# Tuning a minibinder against a Methylocystis adhesin-like protein

A phenylalanine sits in a loop of our target, the surface-adhesin protein E-like domain-containing protein from Methylocystis, offering its ring to a binder. The site around it mixes other aromatic side chains with glutamates and lysines.

Target sequence: MKAPVVFLAAALAQAPVSAAEWLLVSQDGFSKIYIDPASRKIAGDIASVAALTDYDPRAPEAASFKLSEKGLSEIESVRLDCGRRQYSSGGGRWFAGQMADGAARSDYPAKTAWSKVPSFYDGLYAKVCAKN

Starting minibinder, 77 residues: PLERLSPEAREIFLRAFRRLRMAYPEFRDIDEDEVLADALRDPEIADEVEAIAARSGDETTAAIAVGDYMAEVLASR

In silico complex, binder last:
């Protein structure tokens, strides 16, 4: 009777995609923004990375920006044109708890439009697009 | 048309838009110049932004209130 190993694997399928090793790249009184460095991919000037934004539910912004409805954190696939300092969303997902804990909530699709890197992603841009 | 806002209210609007882009992913790839121009072509929007800025007491409160208002405006379009 050795079927239990399969059940363990199923449980791991929920947990593991794996606690990314989140690296803090910016913060203010409302939010902290992290990247998963292992997710970083670069092809020419185009880079992508998983970004986690963790929101403080006690900040004054939480109620008026409806974070109680959306959740306390999100992970976005961030696409960057490092040569032109431009950004595009590769889509993302909200989570009920902080640091992507708890139930997954709404997700949003990737976009095709590019825009200037938003200022809240300046730290992310610098970290991802740095030349070594 | 883009001159309807006082300099103080314009600064509060730009701060609100930064927060709006952060909280609402559907607005993250919209340039602030486009949103500002579109919002201010409607005199009711410009007047409401000015009124919120004038009554809010401090810039953080004003930026939060303008951001919430603008999120509703943009969602209705």
């Amino acid at each position: 009777m050795k079927a239990p190993v399969v059940f363990l694997a199923a449980a791991l399928a929920q947990a593991p995609v794996s606690a990314a090793e989140w690296l803090l790249v910016s913060q203010d009184g409302f939010s902290k923004i992290y990247i998963d460095p292992a997710s970083r991919k670069i092809a020419g000037d185009i880079a992508s990375v998983a970004a986690l934004t963790d929101y403080d539910p006690r900040a004054p912004e939480a109620a008026s920006f409806k974070l109680s409805e959306k959740g306390l954190s999100e992970i976005e696939s961030v696409r960057l044109d490092c040569g032109r300092r431009q950004y595009s969303s590769g889509g993302g997902r909200w989570f009920a708890g902080q640091m992507a804990d708890g139930a997954a909530r709404s997700d949003y699709p990737a976009k095709t439009a590019w825009s200037k890197v938003p200022s809240f992603y300046d730290g992310l841009y610098a970290k991802v697009c740095a030349k070594n | 048309p883009l001159e309807r806002l006082s300099p103080e209210a314009r600064e509060i609007f730009l701060r609100a838009f930064r927060r709006l882009r952060m909280a609402y992913p559907e607005f993250r790839d919209i340039d602030e110049d486009e949103v500002l121009a579109d919002a201010l072509r409607d005199p009711e929007i410009a007047d409401e932004v000015e009124a919120i800025a004038a009554r809010s007491g401090d810039e953080t409160t004003a930026a939060i209130a303008v951001g919430d208002y603008m999120a509703e405006v943009l969602a209705s379009r």

That ring is the target's Phe120, and the binder's Arg18, Met22 and Arg28 all start out against it. Each step mutates the parent sequence, meaning the best design so far. Every structure and binding effect here is computed, not measured.

## 1. R28E

If R28E is introduced, binding is predicted to weaken. The binder's loop residue Arg28 forms salt bridges with the target's Glu74 and Glu76 and lies against Tyr87 and Phe120. The variant has no reliable pose, probably because glutamate brings negative charge to an acidic patch. Arg28 stays.

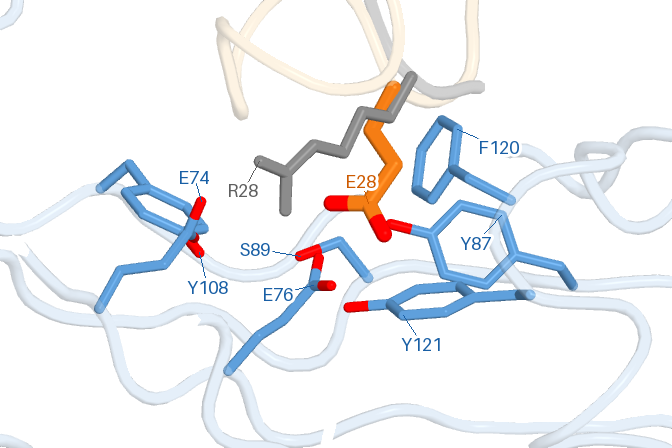
R28E overlaid on the parent's pose near the target's Glu74, Glu76 and Phe120, with the old side chain gray, the new one orange and target residues blue. These views use one predicted model apiece and draw its polar contacts as dashes; a bond that most other predictions lack is treated as absent in the text.

## 2. R21M, A23F and D33E

R21M, A23F and D33E leave the predicted hold much tighter. In the binder's first helix, Ala23 touches the target's Phe65, while Phe23 also reaches Phe30, Tyr55 and Leu67, keeping the backbone hydrogen bond to Lys70. Met21 adds the target's Phe120 to an existing contact with Pro118, and position 33 stays off the interface.

Burying more hydrophobic surface plausibly helps, though no single mutation can take the credit. All three enter the parent sequence.

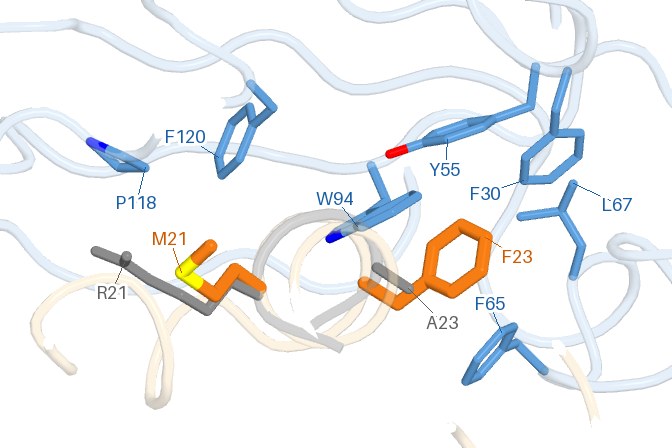
A23F and R21M with the target's Phe30, Tyr55, Phe65, Leu67, Pro118 and Phe120.

## 3. R28S and D68Q

The form carrying R28S and D68Q is predicted to grip far less tightly, and cannot be placed with confidence. Serine is too short and uncharged to replace Arg28, which in this parent also hydrogen-bonds to the target's Tyr108. That is the likelier cause, but the binder's Asp68, which bonds to the target's Ser64, changes too. Neither mutation is kept.

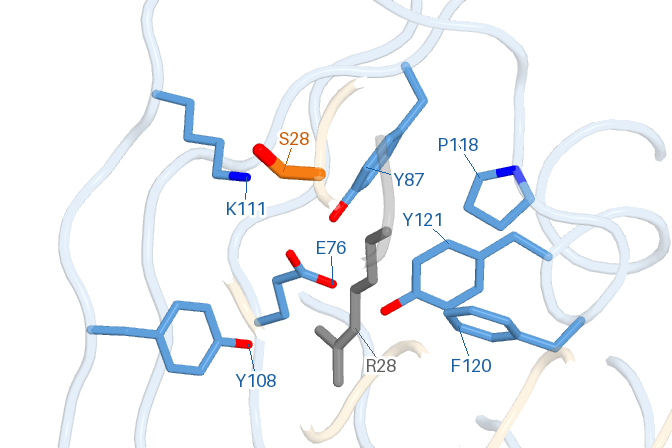
R28S overlaid on the parent's pose near the target's Glu76, Tyr87, Tyr108 and Phe120.

## 4. L20A and M22S

Following L20A and M22S, predicted binding drops sharply and the pose becomes uncertain. In the parent's first helix, Leu20 rests on the target's Phe65, and Met22 on Tyr55 and Phe120. Shrinking both presumably leaves those rings poorly covered. The parent stands.

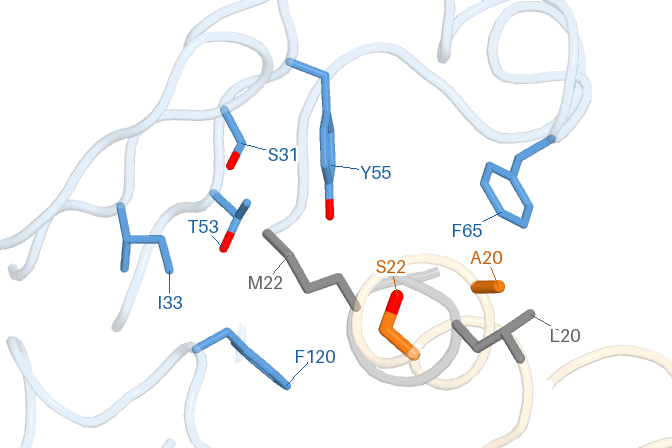
M22S and L20A overlaid on the parent's pose near the target's Tyr55, Phe65 and Phe120.

## 5. Y24H and D68L

The variant with Y24H and D68L engages the target more strongly than the parent in the prediction. The binder's loop position 24 gives up its contact with the target's Phe65. Leu68, in the fourth helix, takes up that ring in place of aspartate's hydrogen bond to the target's Ser64. Leucine seems a better neighbor for an aromatic surface, although the effects are not separated. Both carry forward.

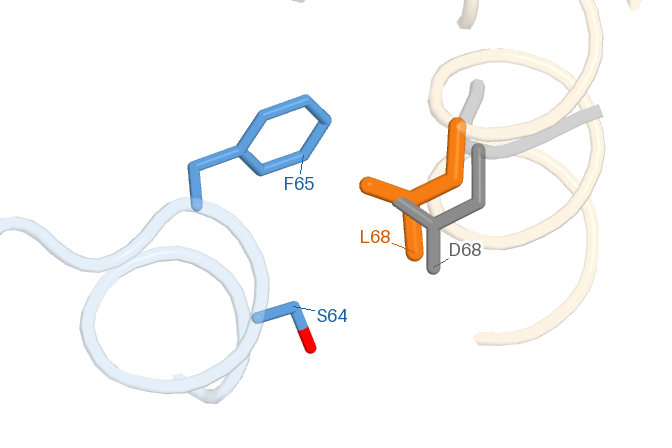
D68L beside the target's Ser64 and Phe65.

## 6. M21H

If M21H is introduced, binding is expected to improve. His21 touches the same target residues as methionine, Pro118 and Phe120, and its flat ring may fit them better. Elsewhere, the binder's Glu32 trades a hydrogen bond with the target's Ser119 for a salt bridge with Lys116. His21 joins the parent sequence.

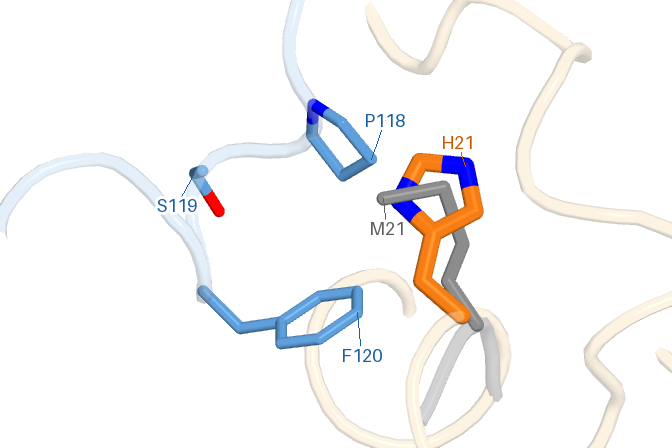
M21H beside the target's Pro118, Ser119 and Phe120.

## 7. M70L

M70L leaves the predicted hold much looser, with no dependable pose. The binder's Met70, in the fourth helix, has no lasting contact with the target, so the interface does not explain this result. Methionine stays.

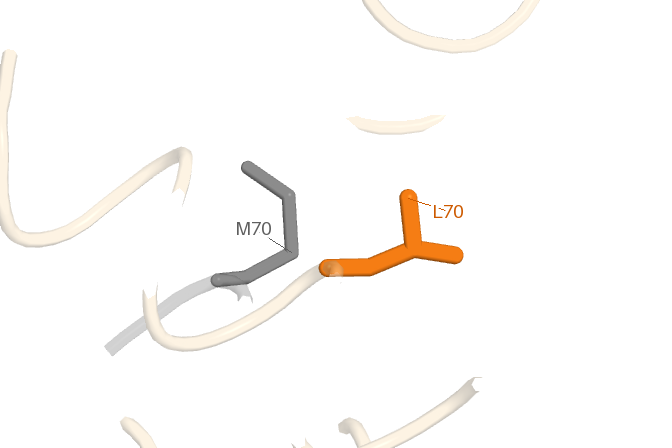
M70L, with no target residue close enough to draw.

## 8. M22W

The M22W form is predicted to grip far less tightly. The binder's Met22 nestles among the target's Phe30, Tyr55 and Phe120, with its backbone hydrogen-bonded to Tyr55. The tryptophan variant finds no convincing pose, which suggests that this space suits a slim, flexible chain better than a bulky ring system. Met22 remains.

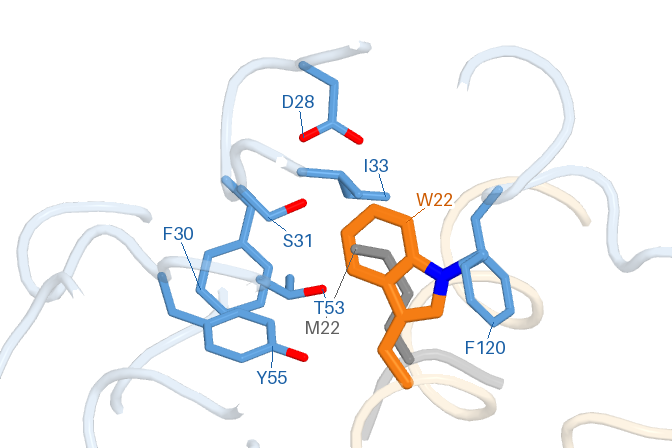
M22W among the target's Phe30, Tyr55 and Phe120.

## 9. I30L, L40E and T60R

Following I30L, L40E and T60R, predicted binding is enhanced. Thr60, in the binder's fourth helix, only grazes the target's Pro60 and Glu61. Arg60 lies along that proline, forms a salt bridge with Glu61 and hydrogen-bonds to the backbone of Gly29.

Binder positions 30 and 40 make no sustained target contact before or after, so arginine's reach and charge are the likely, though untested, explanation. All three are kept.

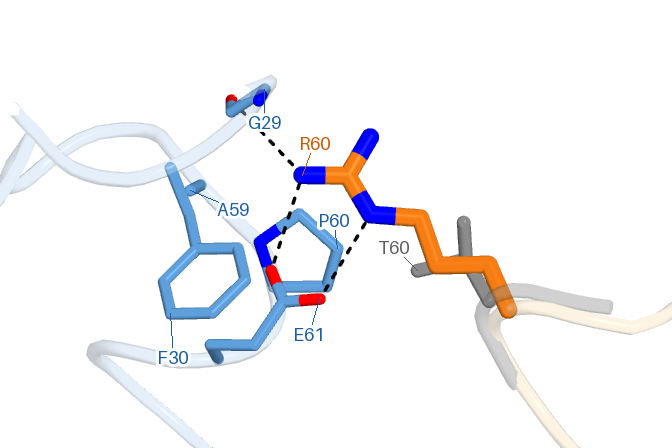
T60R with the target's Gly29, Pro60 and Glu61.

## 10. R15S and D42S

The variant with R15S and D42S is computed to engage the target about as strongly as the parent. Neither binder position, in the first helix and a loop respectively, holds on to the target in either design, which may be why their charges are dispensable. The parent is unchanged.

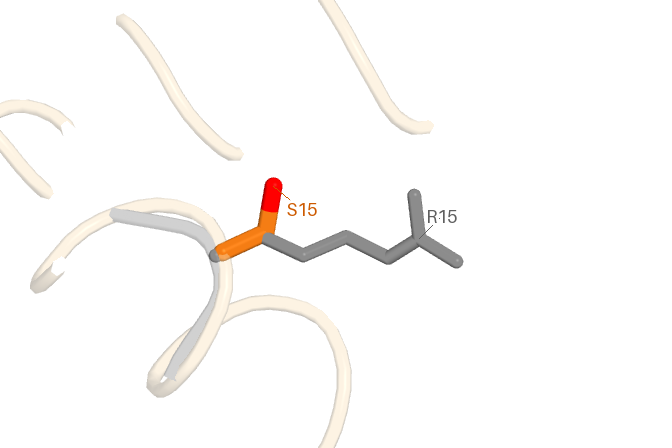
R15S, with no target residue near enough to show.

## 11. R19Y, M22V and D29N

If R19Y, M22V and D29N are introduced, binding is predicted to weaken greatly. Binder position 19 keeps its packing, but its salt bridge to the target's Glu61 becomes a hydrogen bond. The shorter Val22 loses the target's Phe30 and the backbone bond to Tyr55. In the binder's loop, Asn29 exchanges a salt bridge with the target's Lys111 for a hydrogen bond to Ser115. These losses may add up, and none of the mutations is kept.

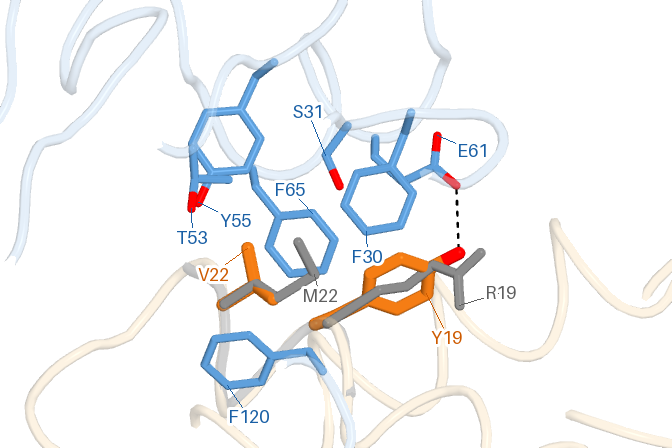
M22V and R19Y with the target's Phe30, Tyr55, Glu61, Phe65 and Phe120.

## 12. E11A, D29G and D38A

E11A, D29G and D38A leave the predicted hold about as it was. Binder positions 11 and 38 lie off the interface. Gly29 loses the salt bridge to the target's Lys111 and merely brushes Ser115. That bridge therefore looks optional, pointing toward positions 19 and 22 for the previous step's decline. The parent stands.

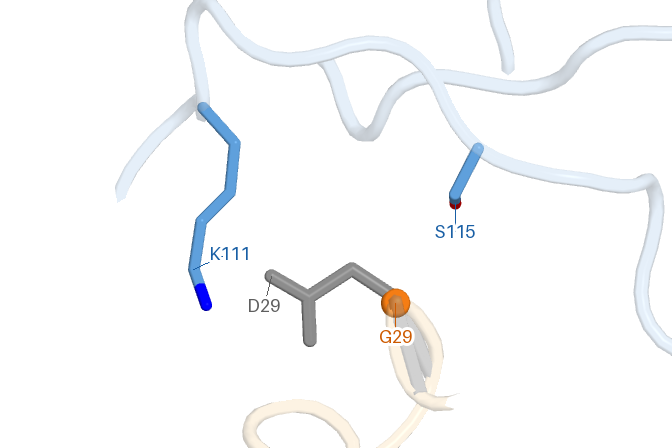
D29G near the target's Lys111 and Ser115.

## 13. E11A, A53V and A75S

The form carrying E11A, A53V and A75S is expected to grip about as tightly as the parent. These positions, in the binder's first, third and fourth helices, make no persistent target contact with either side chain. None is adopted.

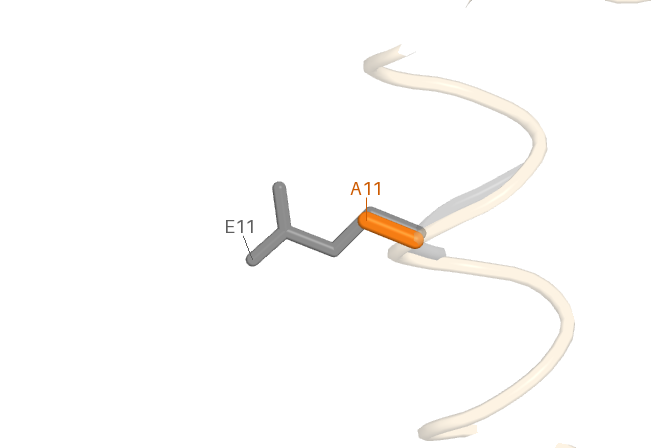
E11A, with no target residue within drawing range.

## 14. R19P and F23Y

Following R19P and F23Y, predicted binding is reduced. The binder's Pro19 still touches the target's Phe30 and Phe65 but loses the Glu61 salt bridge, and proline can also distort a helix. Tyr23 keeps the target's Phe65, Leu67 and Lys70 but leaves Phe30, Tyr55 and Glu61, perhaps because its hydroxyl fits poorly. Either could be responsible, and both are dropped.

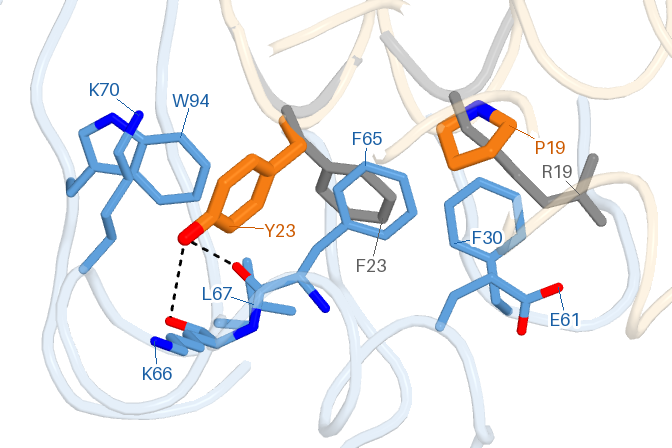
F23Y and R19P with the target's Phe30, Glu61, Phe65, Leu67 and Lys70.

## 15. D42S, P43D and M70L

The variant with D42S, P43D and M70L is modelled as engaging the target about as strongly as the parent. All three binder positions stay clear of the interface. Leu70 is tolerated in this setting, so step 7 does not establish a general need for methionine, and the contacts do not explain the difference. The parent stays.

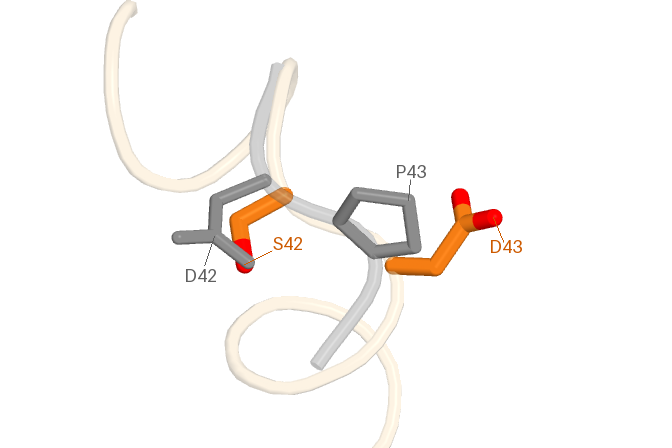
D42S and P43D, with no target residue close enough to draw.

## 16. R18A, M22W and R28K

If R18A, M22W and R28K are introduced, binding is predicted to weaken greatly, with no trustworthy pose. Alanine cannot reproduce the binder's Arg18 salt bridge to the target's Asp28 or its contact with Phe120. Lys28 keeps the charge but lacks arginine's flat guanidinium group. Since M22W already does comparable damage alone, the other two cannot be judged. None is kept.

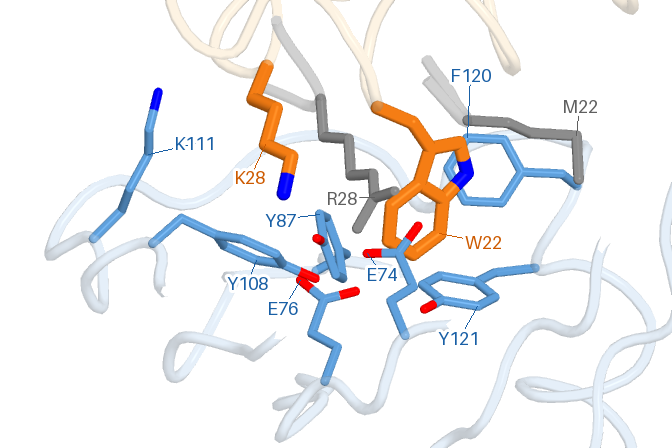
M22W and R28K with the target's Glu74, Glu76, Tyr87 and Phe120.

## What this target wants

The best design comes from step 9, and its predicted binding is far stronger than at the start, with a confidently modelled interface. It carries R21H, A23F, Y24H, I30L, D33E, L40E, T60R and D68L.

Final sequence: PLERLSPEAREIFLRAFRRLHMFHPEFRDLDEEEVLADAERDPEIADEVEAIAARSGDERTAAIAVGLYMAEVLASR

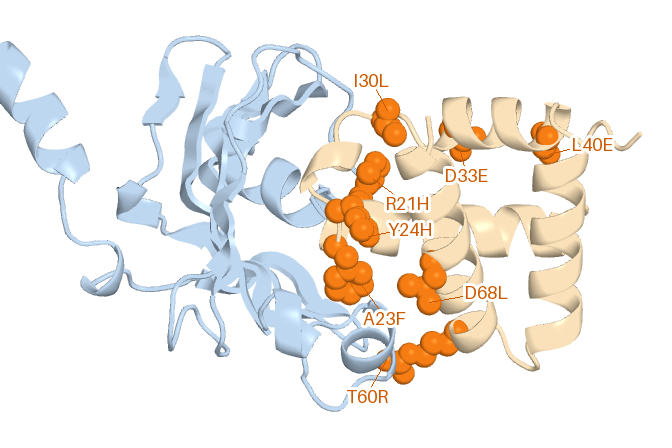
The final complex, with the target pale blue, the binder pale orange and side chains that differ from the start as orange spheres.

The predictions favor a binder that covers the target's aromatic rings with well-fitted side chains. That means a flexible methionine at binder position 22, histidine at 21 against Pro118 and Phe120, and probably phenylalanine at 23 and leucine at 68 against Phe65.

Around that core, they favor arginines facing the target's acids. The clearest case is binder position 28, opposite Glu74 and Glu76. The best design also sets Arg19 and Arg60 against the target's Glu61, and Arg18 against its Asp28. The binder's Asp29 and several positions off the interface appear more forgiving.

The predictions argue against negative charge at binder position 28 and tryptophan at 22. On the weaker evidence of combined mutations, they also discourage short side chains at either position and the loss of arginine at 19.